# A minibinder on the strand edge of a MaoC/PaaZ domain

The starting design is a 63-residue minibinder that lays its third strand alongside a strand of its target, a MaoC/PaaZ C-terminal domain-containing protein from Alicyclobacillus fastidiosus. All structures and binding outcomes described here are computed, not measured.

Target sequence: MRFHEYAVGTVYVTPTVIVPLEEIIAFAEQYDPQYFHVDEEKAKRGLFGGIVASGMHSVALLNAQWVKMGYFGDDILGGLGIEVSWSRPVYPGDEIYGEFQIAEKTKSPGGNAGVVTVELTGKKSDHKAFCQASMRVLVRV

Starting design: SKIERESYTNKDGQTVEMEAEISDGKLKETLKMDFTKKPMTAETFLAFLKVFFKFVENFAEKL

This is the structural model for those sequences.
Amino acid sequence: MRFHEYAVGTVYVTPTVIVPLEEIIAFAEQYDPQYFHVDEEKAKRGLFGGIVASGMHSVALLNAQWVKMGYFGDDILGGLGIEVSWSRPVYPGDEIYGEFQIAEKTKSPGGNAGVVTVELTGKKSDHKAFCQASMRVLVRV
Amino acid sequence: SKIERESYTNKDGQTVEMEAEISDGKLKETLKMDFTKKPMTAETFLAFLKVFFKFVENFAEKL
């Protein structure tokens, strides 16, 4: 979608995804090898009482669903920033989905592109947030 | 409760800001990356992620 096609306030809801233990460990071994992401025995005695997904893994899963919905398409010129806060862990077997809201639109100086701010709320099956993110994306006019 | 904050700016003026807080047994983390001066690449994004993961690791070791 081009800059003018985004409507501020519109919310898009992703399909639900399940986060299997094997995928949690595989991602974390490569990118975020904290003990509570990779070591089941140590994690049982740790802060979360068991293995939990890396916060970036859960955001990446929801972002992939958002990208597959095709709204950005070929009109993306680049990422300008991301802010993420995590408030609840994601456990193996949890069902998660994302709500992506068009929060802001700002035309760039020069008029050839615009900044679209997309806010992600990651939710579990109880429909309560486990994370919040804000993504600023440069889009064709 | 405990709270720590760090920030880092690379040579291109791109920034990462990080916060970790534990309060009432609950861990909250915030990551903010700003690529306004030069749009992100996969390389710069991953470099900032590594900085953030190290920050979280160090915070957790102090608990």

Backbone hydrogen bonds join binder Glu29, Leu31 and Met33 to target Trp86, Val84 and Ile82. The binder's following loop continues along target Leu80 and Gly79, while its helix rests against target Tyr31, Asp32, Gln34, Met56 and Trp86. Each trial mutates the best design so far, called the parent.

## The binder's pairing strand

Trial 1 combines L27N and K32R. Binder Leu27 packs against Leu47 and Phe48 in a target loop, and binder Lys32 lies against target Glu83. The pair seems to hurt predicted binding. Arg32 still reaches Glu83, but Asn27 only grazes target Leu47, Trp86 and Ser87, and binder Pro39 and Met40 lose their target contacts. A small polar amide is probably a poor cover for a hydrophobic patch, although this trial cannot separate the mutations.

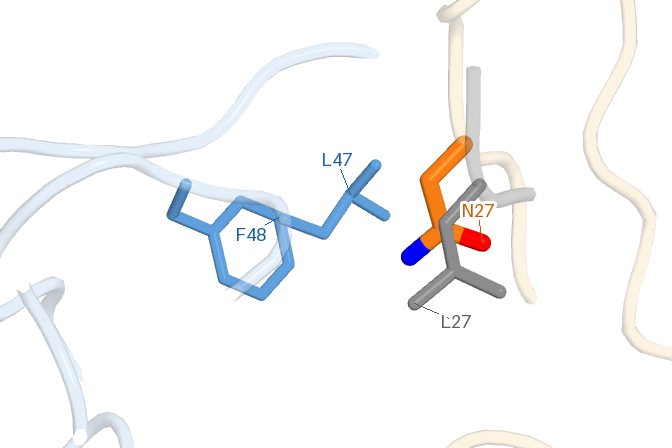
L27N beside target Leu47 and Phe48, with the old side chain gray, the new one orange and target residues blue. Each close-up shows one of several predicted models, with close polar atoms joined by dashes; the text goes by what most predictions agree on, which may be fewer bonds.

Trial 2 makes M33Y in the strand, where binder Met33 pairs with the backbone of target Ile82 and packs on that residue. With this mutation, predicted affinity falls sharply. No reliable bound arrangement emerges, so the new contacts are unknown. A rigid ring may not fit where flexible methionine does.

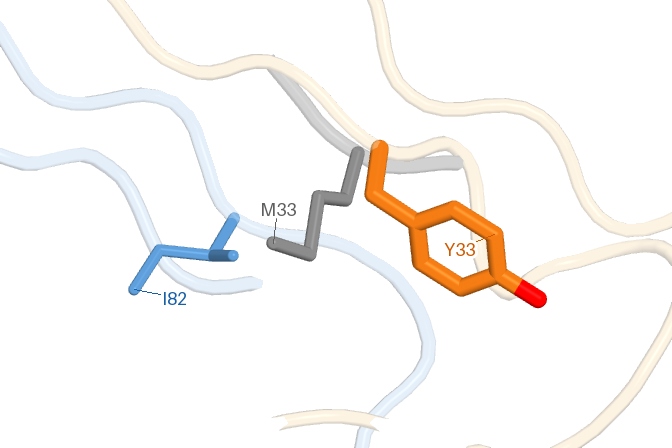
M33Y next to target Ile82.

Trial 3 joins L27K with K28R. Binder Leu27 covers target Leu47 and Phe48, whereas Lys28 only brushes target Trp86. If both mutations are applied, binding is predicted to go down steeply. The complex cannot be modelled with confidence. Placing a charge against the hydrophobic patch is a plausible cause, but K28R may contribute.

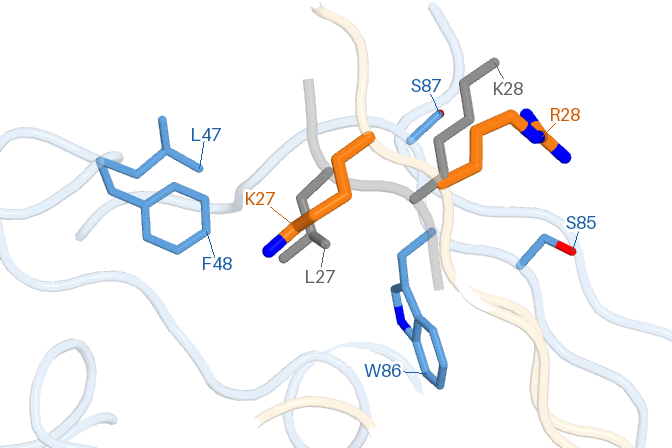
L27K and K28R with target Leu47, Phe48, Ser85, Trp86 and Ser87.

Trial 4, E29Q, removes the charge from a binder residue that hydrogen-bonds to target Trp86, backbone to backbone. It seems not to matter for predicted binding, and the parent is retained. Gln29 makes the same bond, which needs no side-chain atoms.

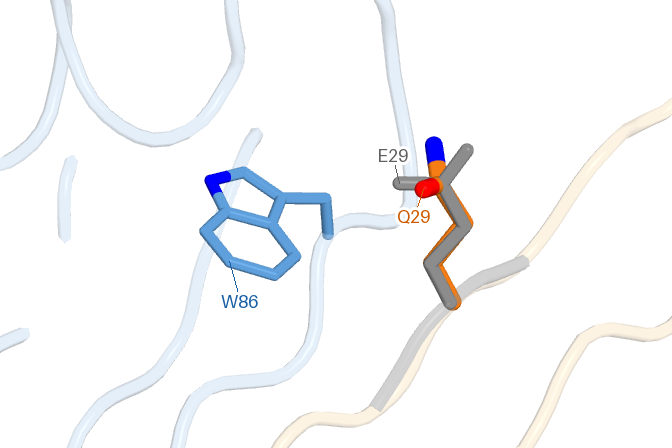
E29Q alongside target Trp86.

## The helix and the loop before it

Trial 5 introduces F53N in the helix. Binder Phe53 packs on target Tyr31, Asp32 and Met56, and its backbone hydrogen-bonds to target Gln34. Where asparagine takes its place, modelled affinity slips. Asn53 keeps the Gln34 bond and adds one to the backbone of Tyr31, but the packing disappears. The new polar contact apparently cannot repay the loss of a buried aromatic ring.

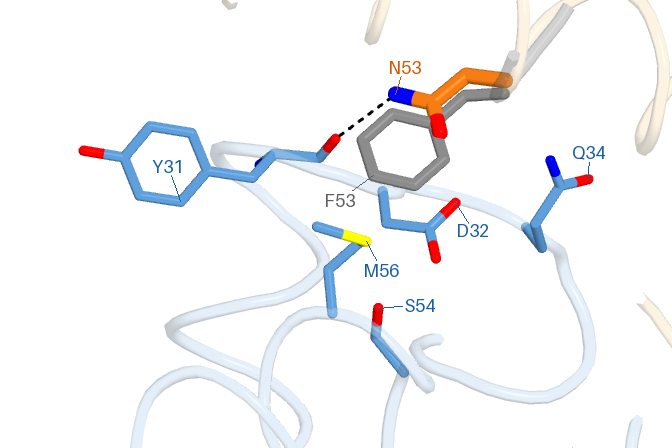
F53N among target Tyr31, Asp32, Gln34, Ser54 and Met56.

Trial 6 changes the binder's loop with F35V and P39I. Both original residues pack on target Leu80, and Phe35 also pairs with its backbone. If these mutations are made together, computed binding drops a long way. The binder has no dependable placement. Valine offers less surface than phenylalanine, and isoleucine lacks proline's restraint on the backbone, so either could unsettle the loop.

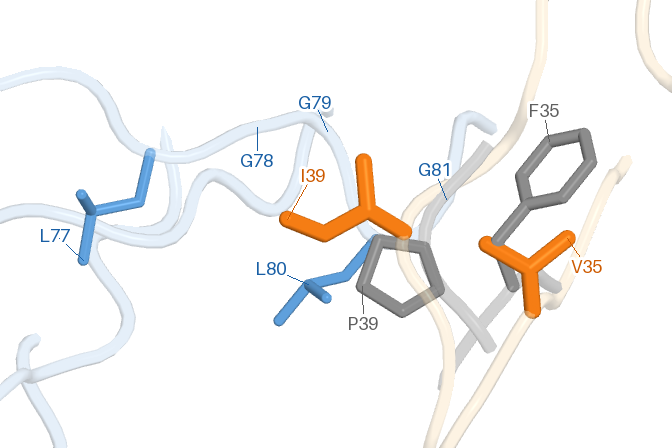
F35V and P39I beside the target segment from Leu77 to Gly81.

Trial 7 is M40I. Binder Met40, in the same loop, packs on target Gly79 and shares a backbone hydrogen bond with it. The mutation appears to weaken predicted binding. Ile40 holds no lasting contact with the target, although binder Phe35 gains packing on target Gly81. Glycine has no side chain, so a partner must approach its backbone closely, and branching may prevent this.

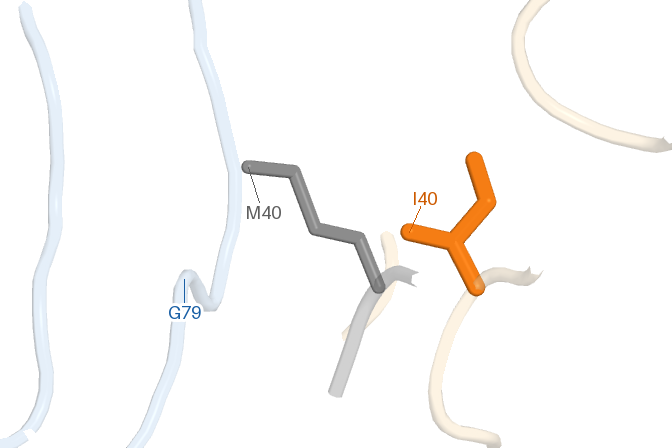
M40I near target Gly79.

Trial 8 tries M40L, again replacing the methionine that lies on target Gly79. With leucine here, predicted affinity plunges. No trustworthy complex is obtained. Both branched replacements fare worse than methionine, suggesting that its slender, flexible shape matters beyond hydrophobicity. The contacts do not explain why leucine costs more than isoleucine.

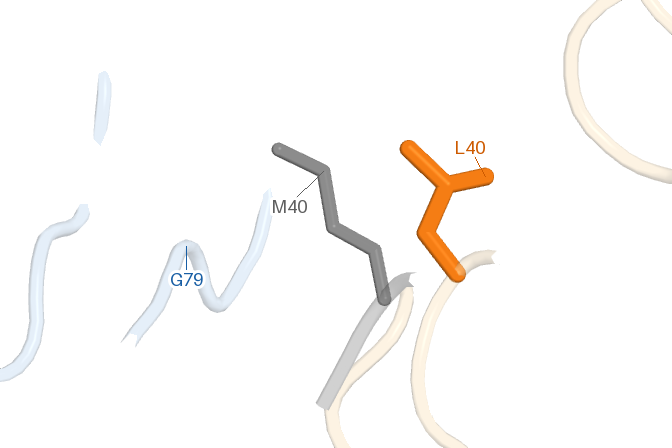
M40L near target Gly79.

Trial 9 makes T44S at a binder helix position with no persistent target contact. If it is applied, binding is expected to stay flat, so the starting design remains the parent. Ser44 also stays clear of the target, and the lost methyl group seems dispensable.

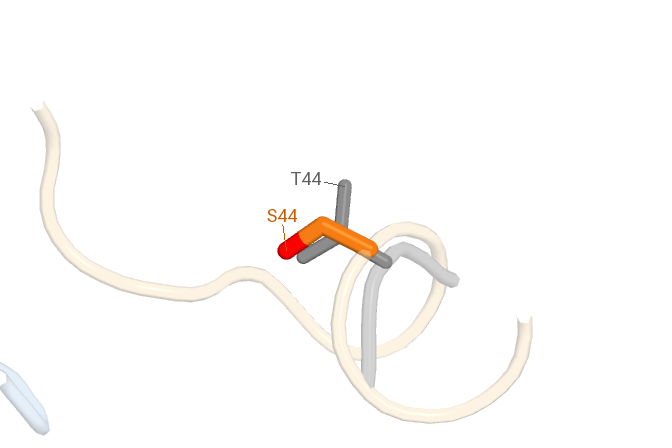
T44S, with no target residue near enough to be drawn.

## The target's Glu83, Ser85 and Phe36

Trial 10 places T30H in the pairing strand, where binder Thr30 hydrogen-bonds to target Ser85. It seems to help predicted binding, and this variant becomes the parent. His30 keeps a bond to Ser85 while also hydrogen-bonding to and packing on target Glu83. Alternate residues of a strand point the same way, so Glu83 and Ser85 are neighbors on one face. The longer, polar histidine can span them, which probably explains the gain.

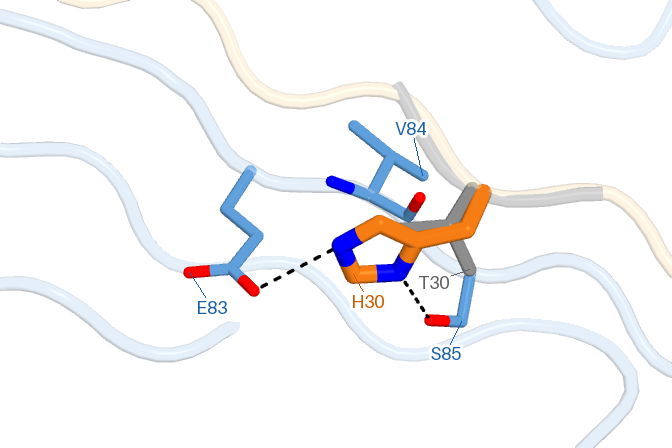
T30H opposite target Glu83, Val84 and Ser85.

Trial 11 adds V51L and A60T, both in the binder's helix. Val51 has no regular contact with the target, while Ala60 packs on target Phe36. Where both mutations are made, predicted affinity climbs markedly, and they join His30 in the new parent. Leu51 still makes no stable target contact and Thr60 still packs on Phe36, so the contacts leave the gain unexplained. Leucine might steady the helix, or threonine might cover Phe36 more fully, but neither can be credited alone.

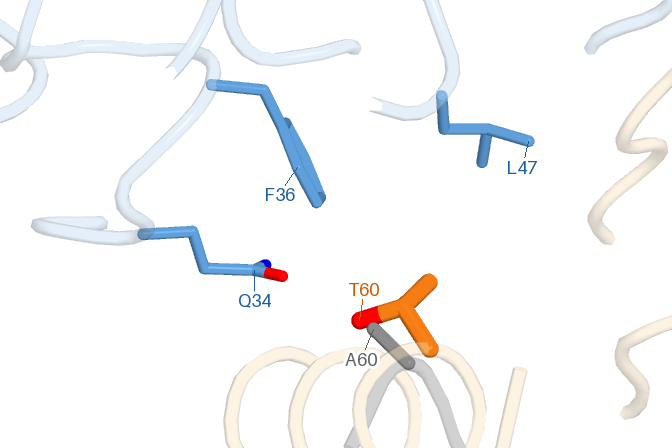
A60T with target Gln34, Phe36 and Leu47.

## Side chains along the paired strands

Trial 12 makes H30F, replacing the binder histidine that bridges target Glu83 and Ser85. If it is applied, binding is predicted to go down heavily. The binder can no longer be placed with confidence. Phenylalanine keeps a flat ring but has no side-chain hydrogen-bonding groups, so it may crowd these polar residues without satisfying them.

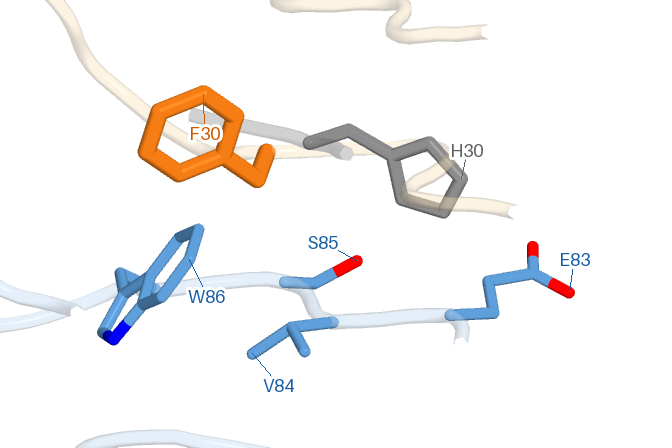
H30F, laid onto the parent's pose, with target Glu83, Val84, Ser85 and Trp86.

Trial 13, H30T, swaps the same bridging histidine for the original threonine while keeping Leu51 and Thr60. The reversion seems to harm predicted binding. Thr30 bonds to target Ser85 but loses Glu83. Histidine therefore outperforms threonine with either version of the helix, which supports the value of reaching Glu83.

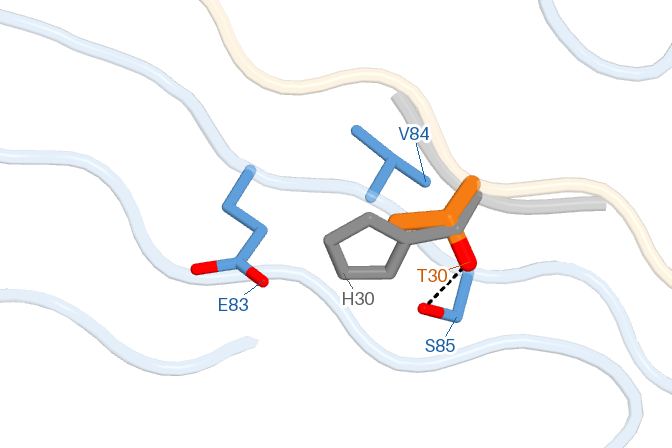
H30T opposite target Glu83, Val84 and Ser85.

Trial 14 makes K32R by itself, at the binder lysine that packs on target Glu83. With arginine there, modelled affinity is preserved, and the parent stands. Arg32 packs on Glu83 too, as suits another long, positive side chain. This points toward L27N as the cause of the loss in trial 1, though the parents differ.

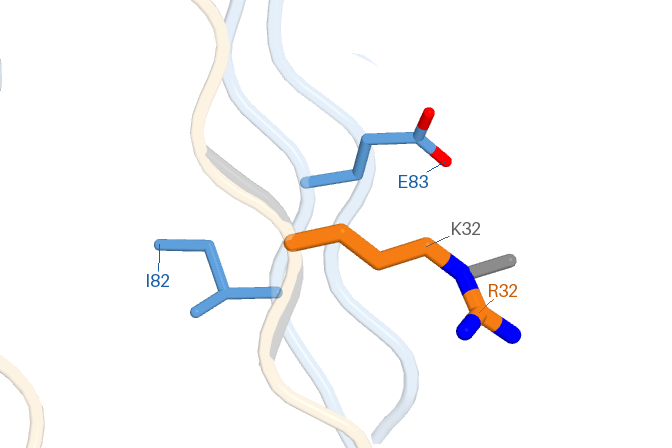
K32R beside target Ile82 and Glu83.

Trial 15 introduces L27Y, where binder Leu27 rests on target Leu47 and Phe48. If it is applied, predicted binding stays about level, and the mutation is not carried forward. Tyr27 packs on the same residues. Hydrogen bonds also appear from binder His30 to the backbone of target Val84 and from the backbone of binder Phe53 to target Gln34, without evident benefit. The patch seems to accept either an aliphatic or an aromatic surface.

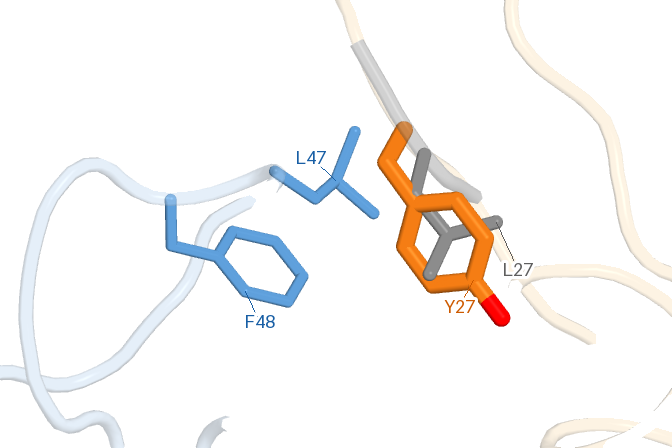
L27Y against target Leu47 and Phe48.

Trial 16 makes E29L, at the binder residue whose backbone pairs with target Trp86. It seems to make little difference to predicted binding, leaving the parent in place. Leu29 retains the backbone bond. Charged, neutral polar and hydrophobic side chains all serve here, probably because the main chain makes the contact.

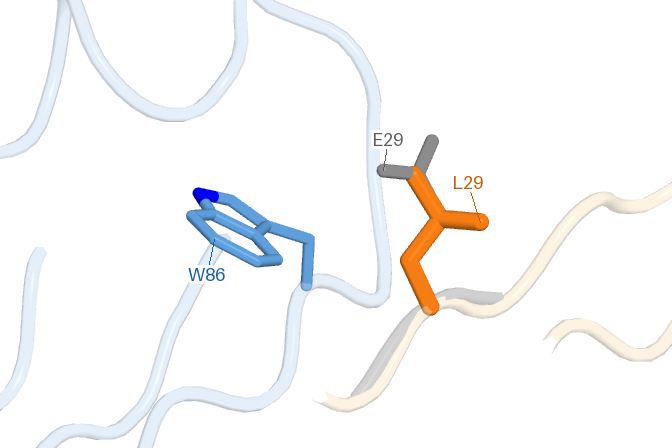
E29L alongside target Trp86.

## The interface as a whole

The best design comes from trial 11 and carries T30H, V51L and A60T. Its interface is modelled with confidence, and it is predicted to bind far better than the starting design.

Final design: SKIERESYTNKDGQTVEMEAEISDGKLKEHLKMDFTKKPMTAETFLAFLKLFFKFVENFTEKL

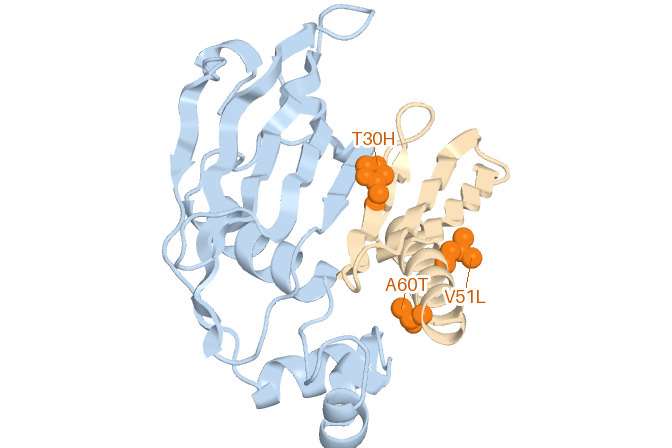
The final complex, with the target pale blue, the binder pale orange and the side chains that differ from the start as orange spheres.

The predictions favor a binder strand and loop that pair with the target's backbone from Gly79 to Trp86. On the binder, they favor histidine at 30 to span target Glu83 and Ser85, lysine or arginine at 32, and leucine or tyrosine at 27 to cover target Leu47 and Phe48. Position 29 tolerates varied side chains. Binder Asp34 forms a salt bridge with target Arg136, and binder Leu31 and Phe52 pack on target Trp86, though none of these was varied.

The favored packing places flexible methionines at binder positions 33 and 40, against target Ile82 and Gly79, and keeps binder Phe35 and Pro39 on target Leu80. In the helix, it puts Phe53 against target Tyr31, Asp32 and Met56, with Leu51 and Thr60 favored as a pair.

The predictions argue against tyrosine at binder position 33, branched side chains at 40, phenylalanine at 30, and trading the aromatic ring at 53 for a small polar group. Less certainly, because the mutations came in pairs, they also discourage asparagine or lysine at 27 and replacing Phe35 and Pro39 together.